Variants of an antibody Fv against an Acinetobacter monooxygenase

The target is antibiotic biosynthesis monooxygenase from Acinetobacter: MLTVIAEIICHSEQDFKAVLDSFNNIREQVLQEPGCHLYDVHIDHPAVESALQTKVPFSIMMYEKWESMQHLETHMHSVNMQQHAQATEGAVAHVQIRILEAQ

The starting Fv, numbered sequentially along each chain, is: VH: QVQLQQSGPRLVRPSQTLSLTCAISGDSASNSIIQDSWIRQSPSRGLEWLGRTLLAEKPLNYYAVSVKSRITVNPDTSRNQFTLQLNSVTPEDTALYYCAREEYNEDTGTKRYYWGQGTLVTVSS VL: QSALTQPASVSGSPGQSITISCTGTSSDVGVFLFLSWYQQHPDKAPKVLLYDLSKRPSGVSSRFSGSKSGNTASLTISGLQAEDQADYHCSSVTYYMSLVFGGGTKLTVL

In silico complex, binder last:
Amino acid sequence: MLTVIAEIICHSEQDFKAVLDSFNNIREQVLQEPGCHLYDVHIDHPAVESALQTKVPFSIMMYEKWESMQHLETHMHSVNMQQHAQATEGAVAHVQIRILEAQ
Amino acid sequence: QVQLQQSGPRLVRPSQTLSLTCAISGDSASNSIIQDSWIRQSPSRGLEWLGRTLLAEKPLNYYAVSVKSRITVNPDTSRNQFTLQLNSVTPEDTALYYCAREEYNEDTGTKRYYWGQGTLVTVSS
Amino acid sequence: QSALTQPASVSGSPGQSITISCTGTSSDVGVFLFLSWYQQHPDKAPKVLLYDLSKRPSGVSSRFSGSKSGNTASLTISGLQAEDQADYHCSSVTYYMSLVFGGGTKLTVL
Repeated sequence: MLTVIAEIICHSEQDFKAVLDSFNNIREQVLQEPGCHLYDVHIDHPAVESALQTKVPFSIMMYEKWESMQHLETHMHSVNMQQHAQATEGAVAHVQIRILEAQ
Repeated sequence: QVQLQQSGPRLVRPSQTLSLTCAISGDSASNSIIQDSWIRQSPSRGLEWLGRTLLAEKPLNYYAVSVKSRITVNPDTSRNQFTLQLNSVTPEDTALYYCAREEYNEDTGTKRYYWGQGTLVTVSS
Repeated sequence: QSALTQPASVSGSPGQSITISCTGTSSDVGVFLFLSWYQQHPDKAPKVLLYDLSKRPSGVSSRFSGSKSGNTASLTISGLQAEDQADYHCSSVTYYMSLVFGGGTKLTVL
């Protein structure tokens, strides 16, 4: 079981809404892909004010669980990810992906 | 054994449309993700990907930013071929053009690659 | 201008090991798991040596290996042979599923 954390930072409010909408539009289809156990879309909590919080404007955090690296690789080649890439072309300023093992 | 055979004009005048066809023979692997691309090569720019089609129930087309306003890549699965159209060409579009197919096996994670023979296209008056 | 930077040329003697680098420069293109290496002899189409960073297609010698450190991928050719004299290209897939190529590296075997 792999945990995948992806940070996506968009260029603008408009781009942020487009990328967020795209993730929400494909989420149910991605959950039907072989080996997908979790595919959750997060944004900075709008109401939390705390010294513990670092906010990043126009950011989305993806929290995913995949059964194996093979399943994740197949997902990266999937029609769902290809549709996401078309819907979000030009909107993303930065992407960082971490593939993690639970301890 | 998949083979890719290219056809199309070798001389095109500036401002015209460059049209190339890639014919595919042999059996493609079943249960694979198939992507068909056009790539060109010139001494000044090296290898340059132009665009591709992901073959699916509704095909998805992707184009390089540098040519996006002028290019169309079209699958024709009924004739087992795919085409390139590049509009409004200039001498900067003179290059050796390749078609290519990538097959990704979803079960094994392995890839197979097939390239056409190349077509040298000259754009000049 | 390429988003992937390769040295223009490298050279080595038969039996040596050499490494060719491929570095992402200033975009989201970076070096991802879909990085590929191609060998191209004169007047031939490119041939895939490695895909997805380090996977070898059937029939490719184990003398060719791939690795990455940070935003730099490396193709290593061990036991250099005269027939390895060719152009070598890297490519990567962007977040938008676009493909980019490096500028190419000419390998001379002395």

The structures and binding effects described here may be plausible, but all are predictions rather than measurements.

The first design swaps a CDR-L1 aspartate that has no stable target contact, light-chain D28S. Binding is predicted to be essentially unchanged. Serine also makes no lasting contact, which probably explains the tolerance, and the starting Fv remains the parent.

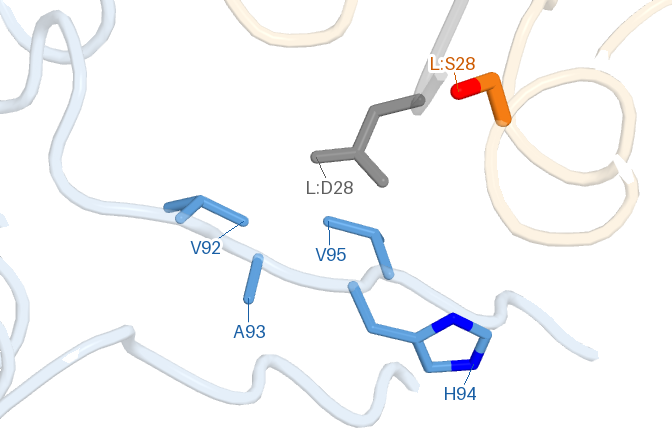
Light-chain D28S, with the old side chain in gray, the new one in orange and target residues V92 to V95 in blue. In every panel, a dashed line is a polar contact in that particular model; a bond that most other predictions lack is treated as absent in the text.

Light-chain Y96D replaces a CDR-L3 tyrosine that lies against target T88, E89, G90 and V92 and hydrogen-bonds to the backbone of A91 and V92. The swap is computed to be neutral. Aspartate only grazes target A85, and the contacts do not explain why this loss is tolerated.

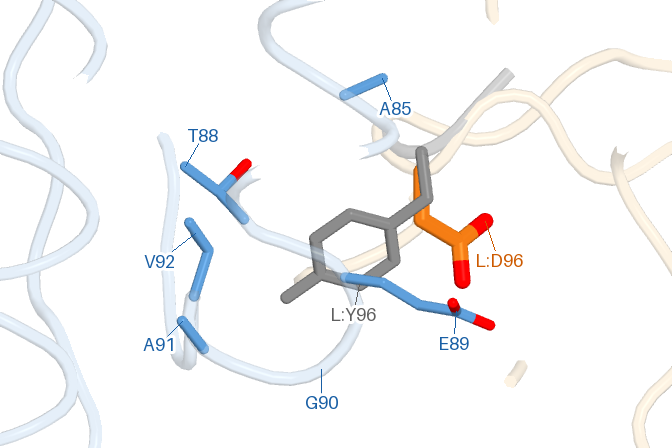
Light-chain Y96D with target A85 and T88 to V92.

In CDR-H3, heavy-chain T108I changes a threonine that just reaches target Q70. It is expected to neither help nor hurt. Isoleucine stays equally peripheral, so its added hydrophobic surface probably goes unused.

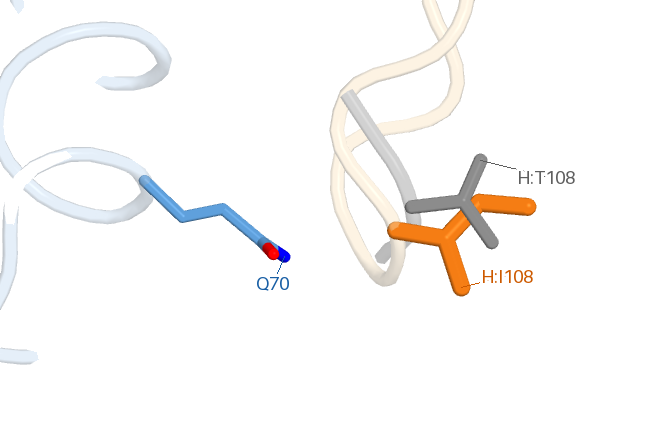
Heavy-chain T108I with target Q70.

Light-chain F34P removes a CDR-L1 ring that rests on target M76 and H77. Predicted binding holds steady. Proline makes no lasting contact, but light-chain F32 now meets target M76 and I97, and light-chain S26 hydrogen-bonds to target H94, which may compensate.

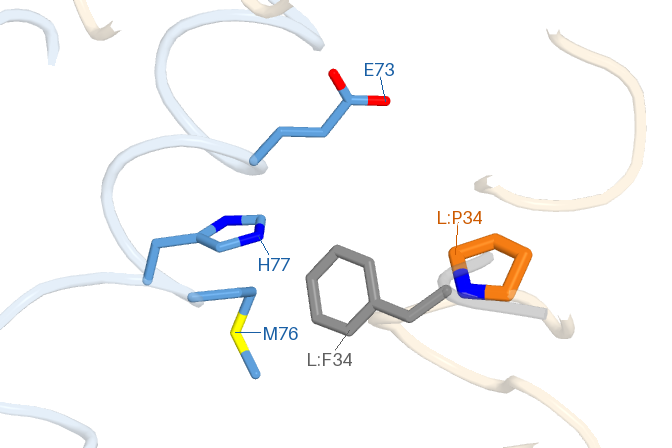
Light-chain F34P with target E73, M76 and H77.

Heavy-chain Y104F takes the hydroxyl from a CDR-H3 tyrosine that hydrogen-bonds to target T74 and lies against T74 and H77. The computed effect is negligible. Phenylalanine covers target E73, T74 and H77, suggesting that the ring suffices without the hydrogen bond.

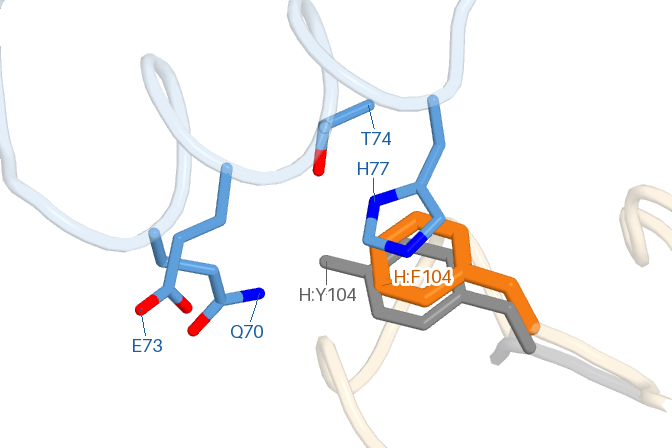
Heavy-chain Y104F with target E73, T74 and H77.

Light-chain K55H alters a CDR-L2 lysine that forms a salt bridge with target E73. Binding is expected to stay about the same. Histidine hardly reaches the glutamate, so this charge pair appears to contribute little.

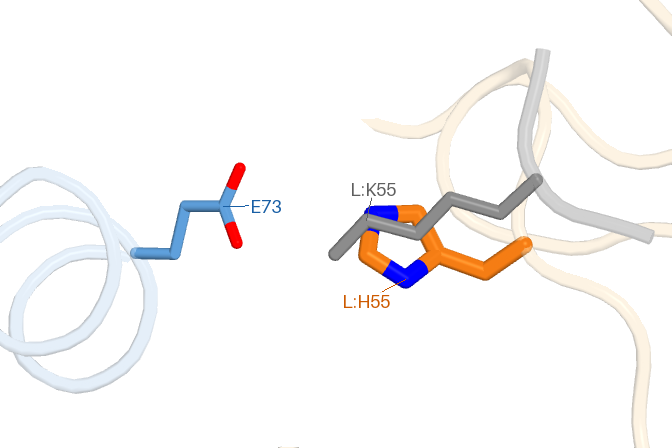
Light-chain K55H with target E73.

Light-chain S98K lengthens a CDR-L3 residue that has no persistent target contact. The swap is predicted to boost binding, and this design becomes the parent. Lysine lies against target E89 and forms a salt bridge with it, while light-chain S27 gains a hydrogen bond to the backbone of target A93. Reaching the glutamate likely outweighs the heavy-chain contacts lost at target Q70 and V79.

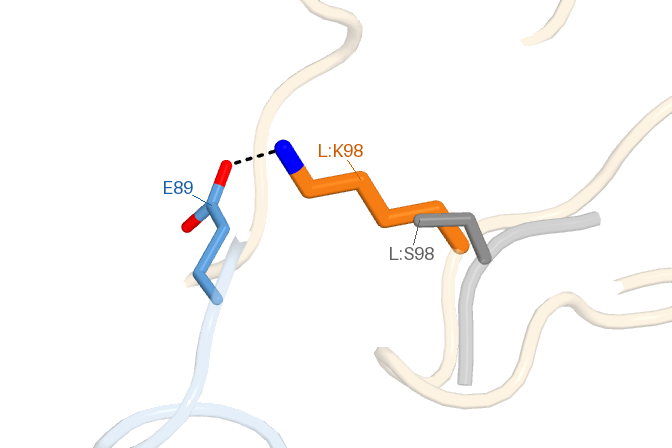
Light-chain S98K with target E89.

Light-chain K98Y then exchanges that lysine, paired with target E89, for an aromatic residue. The design is computed to be level with the parent, which keeps its lysine. Tyrosine touches and hydrogen-bonds to the same glutamate, so a long hydrogen-bond donor seems to serve with or without a charge.

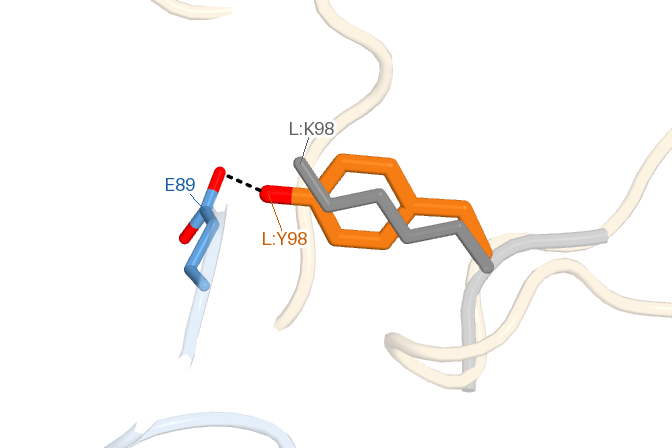
Light-chain K98Y with target E89.

Heavy-chain K111S shortens a CDR-H3 lysine that leans on target H77 and hydrogen-bonds to it. This swap is computed to be favorable and is carried forward. Serine only brushes the histidine, which now hydrogen-bonds to heavy-chain E102. Heavy-chain Y104 also meets target E73, and the backbone of heavy-chain E106 regains its hydrogen bond to target Q70. The smaller residue may let the loop settle better against the target helix.

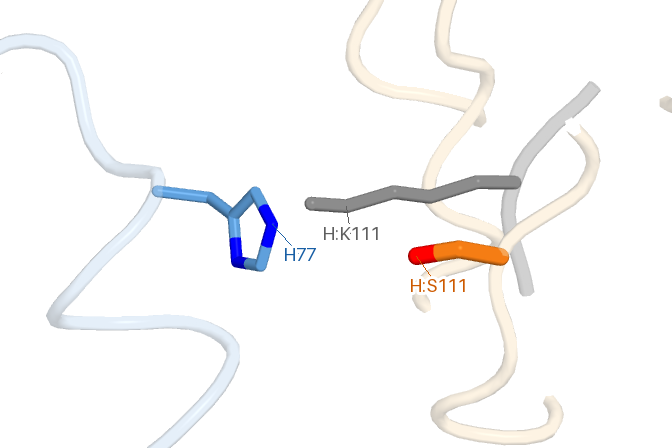
Heavy-chain K111S with target H77.

Heavy-chain Y104M replaces the tyrosine that now covers target E73, T74 and H77 and hydrogen-bonds to the side chain and backbone of T74. The change is expected to hurt binding and is not kept. Methionine touches the same residues without those bonds, and the loop's recently gained bonds to target H77 and Q70 disappear. Since phenylalanine is tolerated in the starting Fv, the likely cause is loss of the rigid aromatic ring.

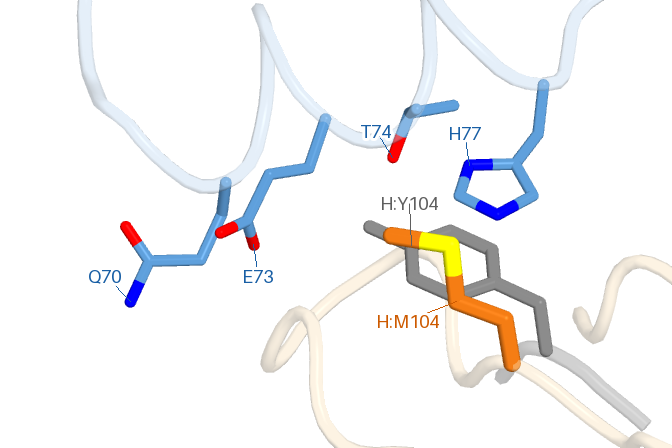
Heavy-chain Y104M with target Q70, E73, T74 and H77.

Light-chain Y96G strips away the side chain that spans target T88, E89, G90 and V92, at a position now hydrogen-bonded to the target backbone from G90 to V92. It is predicted to diminish binding, so tyrosine stays. Glycine merely skims target A85, and heavy-chain E102 loses its bond to target H77. Aspartate gives up similar local contacts in the starting Fv at no predicted cost, so glycine's flexibility may be responsible.

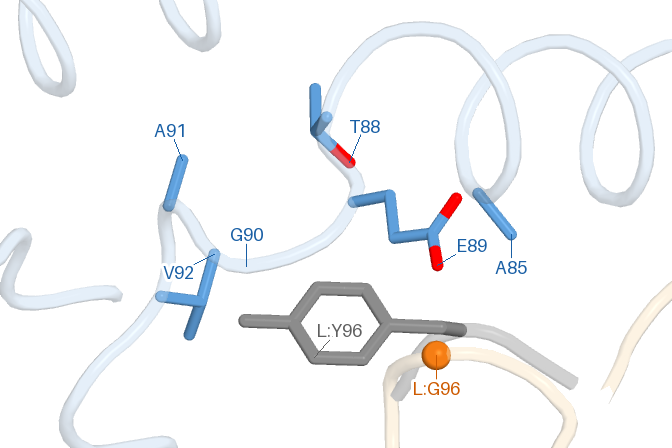
Light-chain Y96G with target A85 and T88 to V92.

In CDR-H2, heavy-chain N61P changes a residue whose backbone hydrogen-bonds to target Q86. No appreciable shift in binding is predicted. The bond survives with proline, consistent with a minor role for the side chain, although neighboring heavy-chain Y62 loses some contact with target Q82.

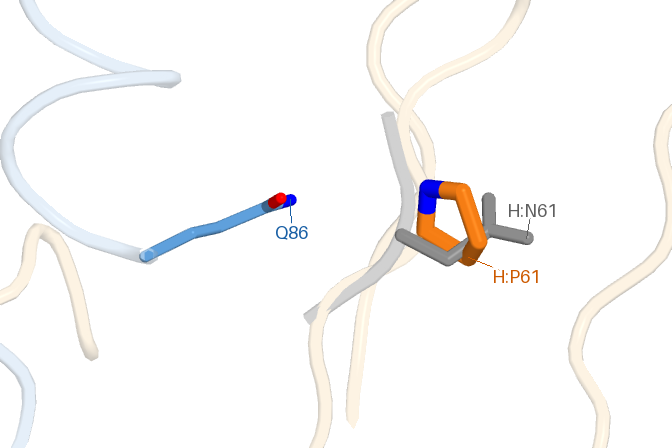
Heavy-chain N61P with target Q86.

Heavy-chain L60T puts a smaller, polar residue in place of a CDR-H2 leucine lying against target Q82 and Q83. The computed outcome is about even. Threonine makes only a glancing contact with target Q86, suggesting that the leucine's packing is dispensable.

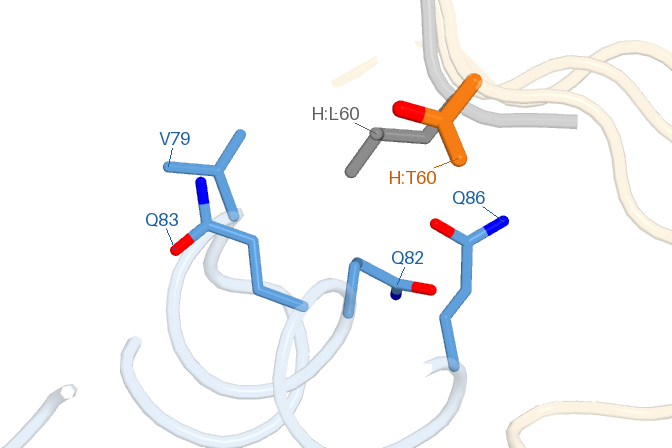
Heavy-chain L60T with target Q82, Q83 and Q86.

Heavy-chain L54F enlarges a CDR-H2 leucine that sits against target V79 and Q82. The swap is expected to help binding, and the design becomes the parent. Phenylalanine has the same partners, while light-chain L33 and M97 lose touch with target M76 and Q82, respectively. The broader ring may cover the valine and glutamine more fully, though the contacts alone do not show this.

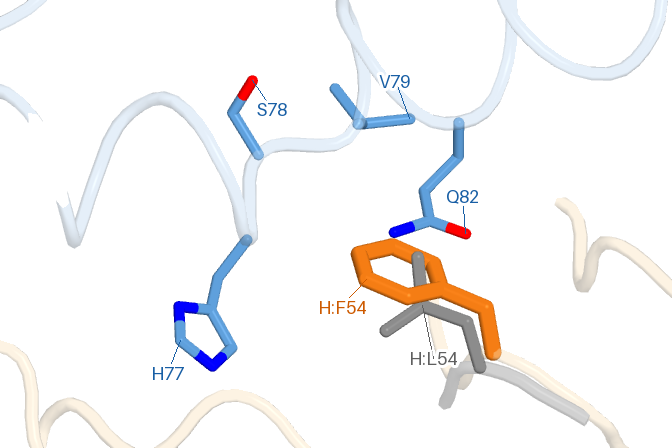
Heavy-chain L54F with target H77, S78, V79 and Q82.

Light-chain Y95N replaces a CDR-L3 tyrosine that hydrogen-bonds to target H84 and nestles among H84, V92 and V95. The swap is computed to be unfavorable and is dropped. Asparagine scarcely reaches the valines, and light-chain Y96 loses its bond to the backbone of target G90. A short polar side chain probably cannot fill this largely hydrophobic site.

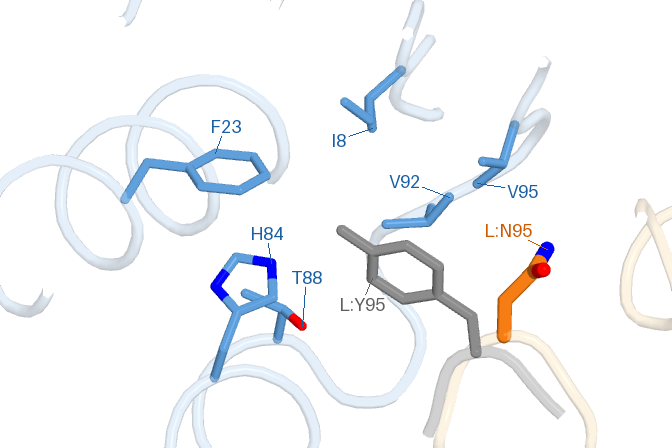
Light-chain Y95N with target I8, F23, H84, T88, V92 and V95.

Light-chain Y96D is next made in the current parent, where the tyrosine still lies along target T88 to V92 and bonds to the backbone there. Predicted binding is again about unchanged, and tyrosine is retained. Aspartate now hydrogen-bonds to the backbone of target G90 and sits against the like-charged E89. Light-chain K98 also presses against that glutamate and may offset the repulsion.

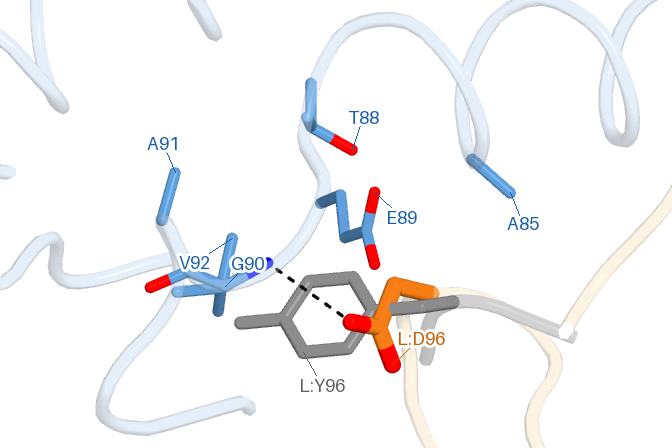
Light-chain Y96D with target A85 and T88 to V92.

Light-chain V29P alters a CDR-L1 valine at the fringe of target H94 and V95. It is expected to make little difference to binding, and the parent stands. Proline meets target V92 and light-chain L33 regains target M76, but these contacts apparently add little.

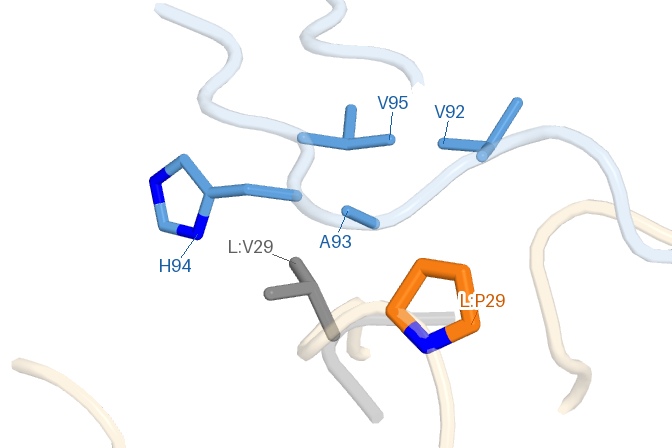
Light-chain V29P with target V92 to V95.

The best design combines light-chain S98K with heavy-chain K111S and L54F, which together are predicted to boost binding greatly over the starting Fv. Its interface is modelled with confidence, and its sequence is: VH: QVQLQQSGPRLVRPSQTLSLTCAISGDSASNSIIQDSWIRQSPSRGLEWLGRTFLAEKPLNYYAVSVKSRITVNPDTSRNQFTLQLNSVTPEDTALYYCAREEYNEDTGTSRYYWGQGTLVTVSS VL: QSALTQPASVSGSPGQSITISCTGTSSDVGVFLFLSWYQQHPDKAPKVLLYDLSKRPSGVSSRFSGSKSGNTASLTISGLQAEDQADYHCSSVTYYMKLVFGGGTKLTVL

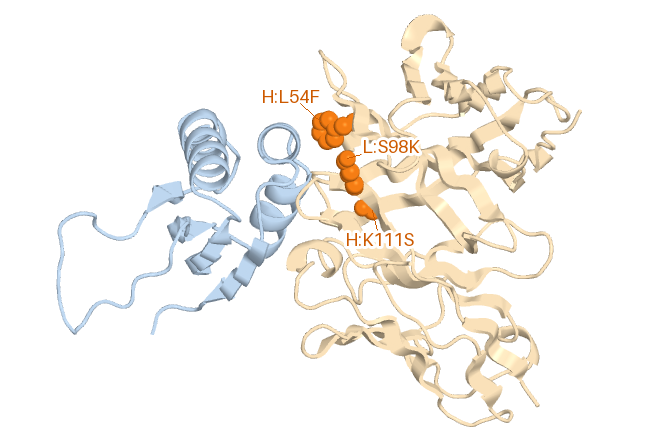
The final complex, with the target in pale blue, the Fv in pale orange and the side chains that differ from the start as orange spheres.

Against this target, the predictions favor aromatic residues along the mostly helical surface from Q70 to V95. These are a tyrosine or phenylalanine at heavy-chain 104 against target T74 and H77, a phenylalanine at heavy-chain 54 against target V79 and Q82, and a tyrosine at light-chain 95 against target H84, V92 and V95. They also favor lysine or tyrosine at light-chain 98 to reach target E89, and a small serine over lysine at heavy-chain 111 beside target H77. Light-chain 96, facing the target loop from E89 to V92, accepts tyrosine or aspartate. The predictions argue against glycine there, and against trading the ring for methionine at heavy-chain 104 or for asparagine at light-chain 95.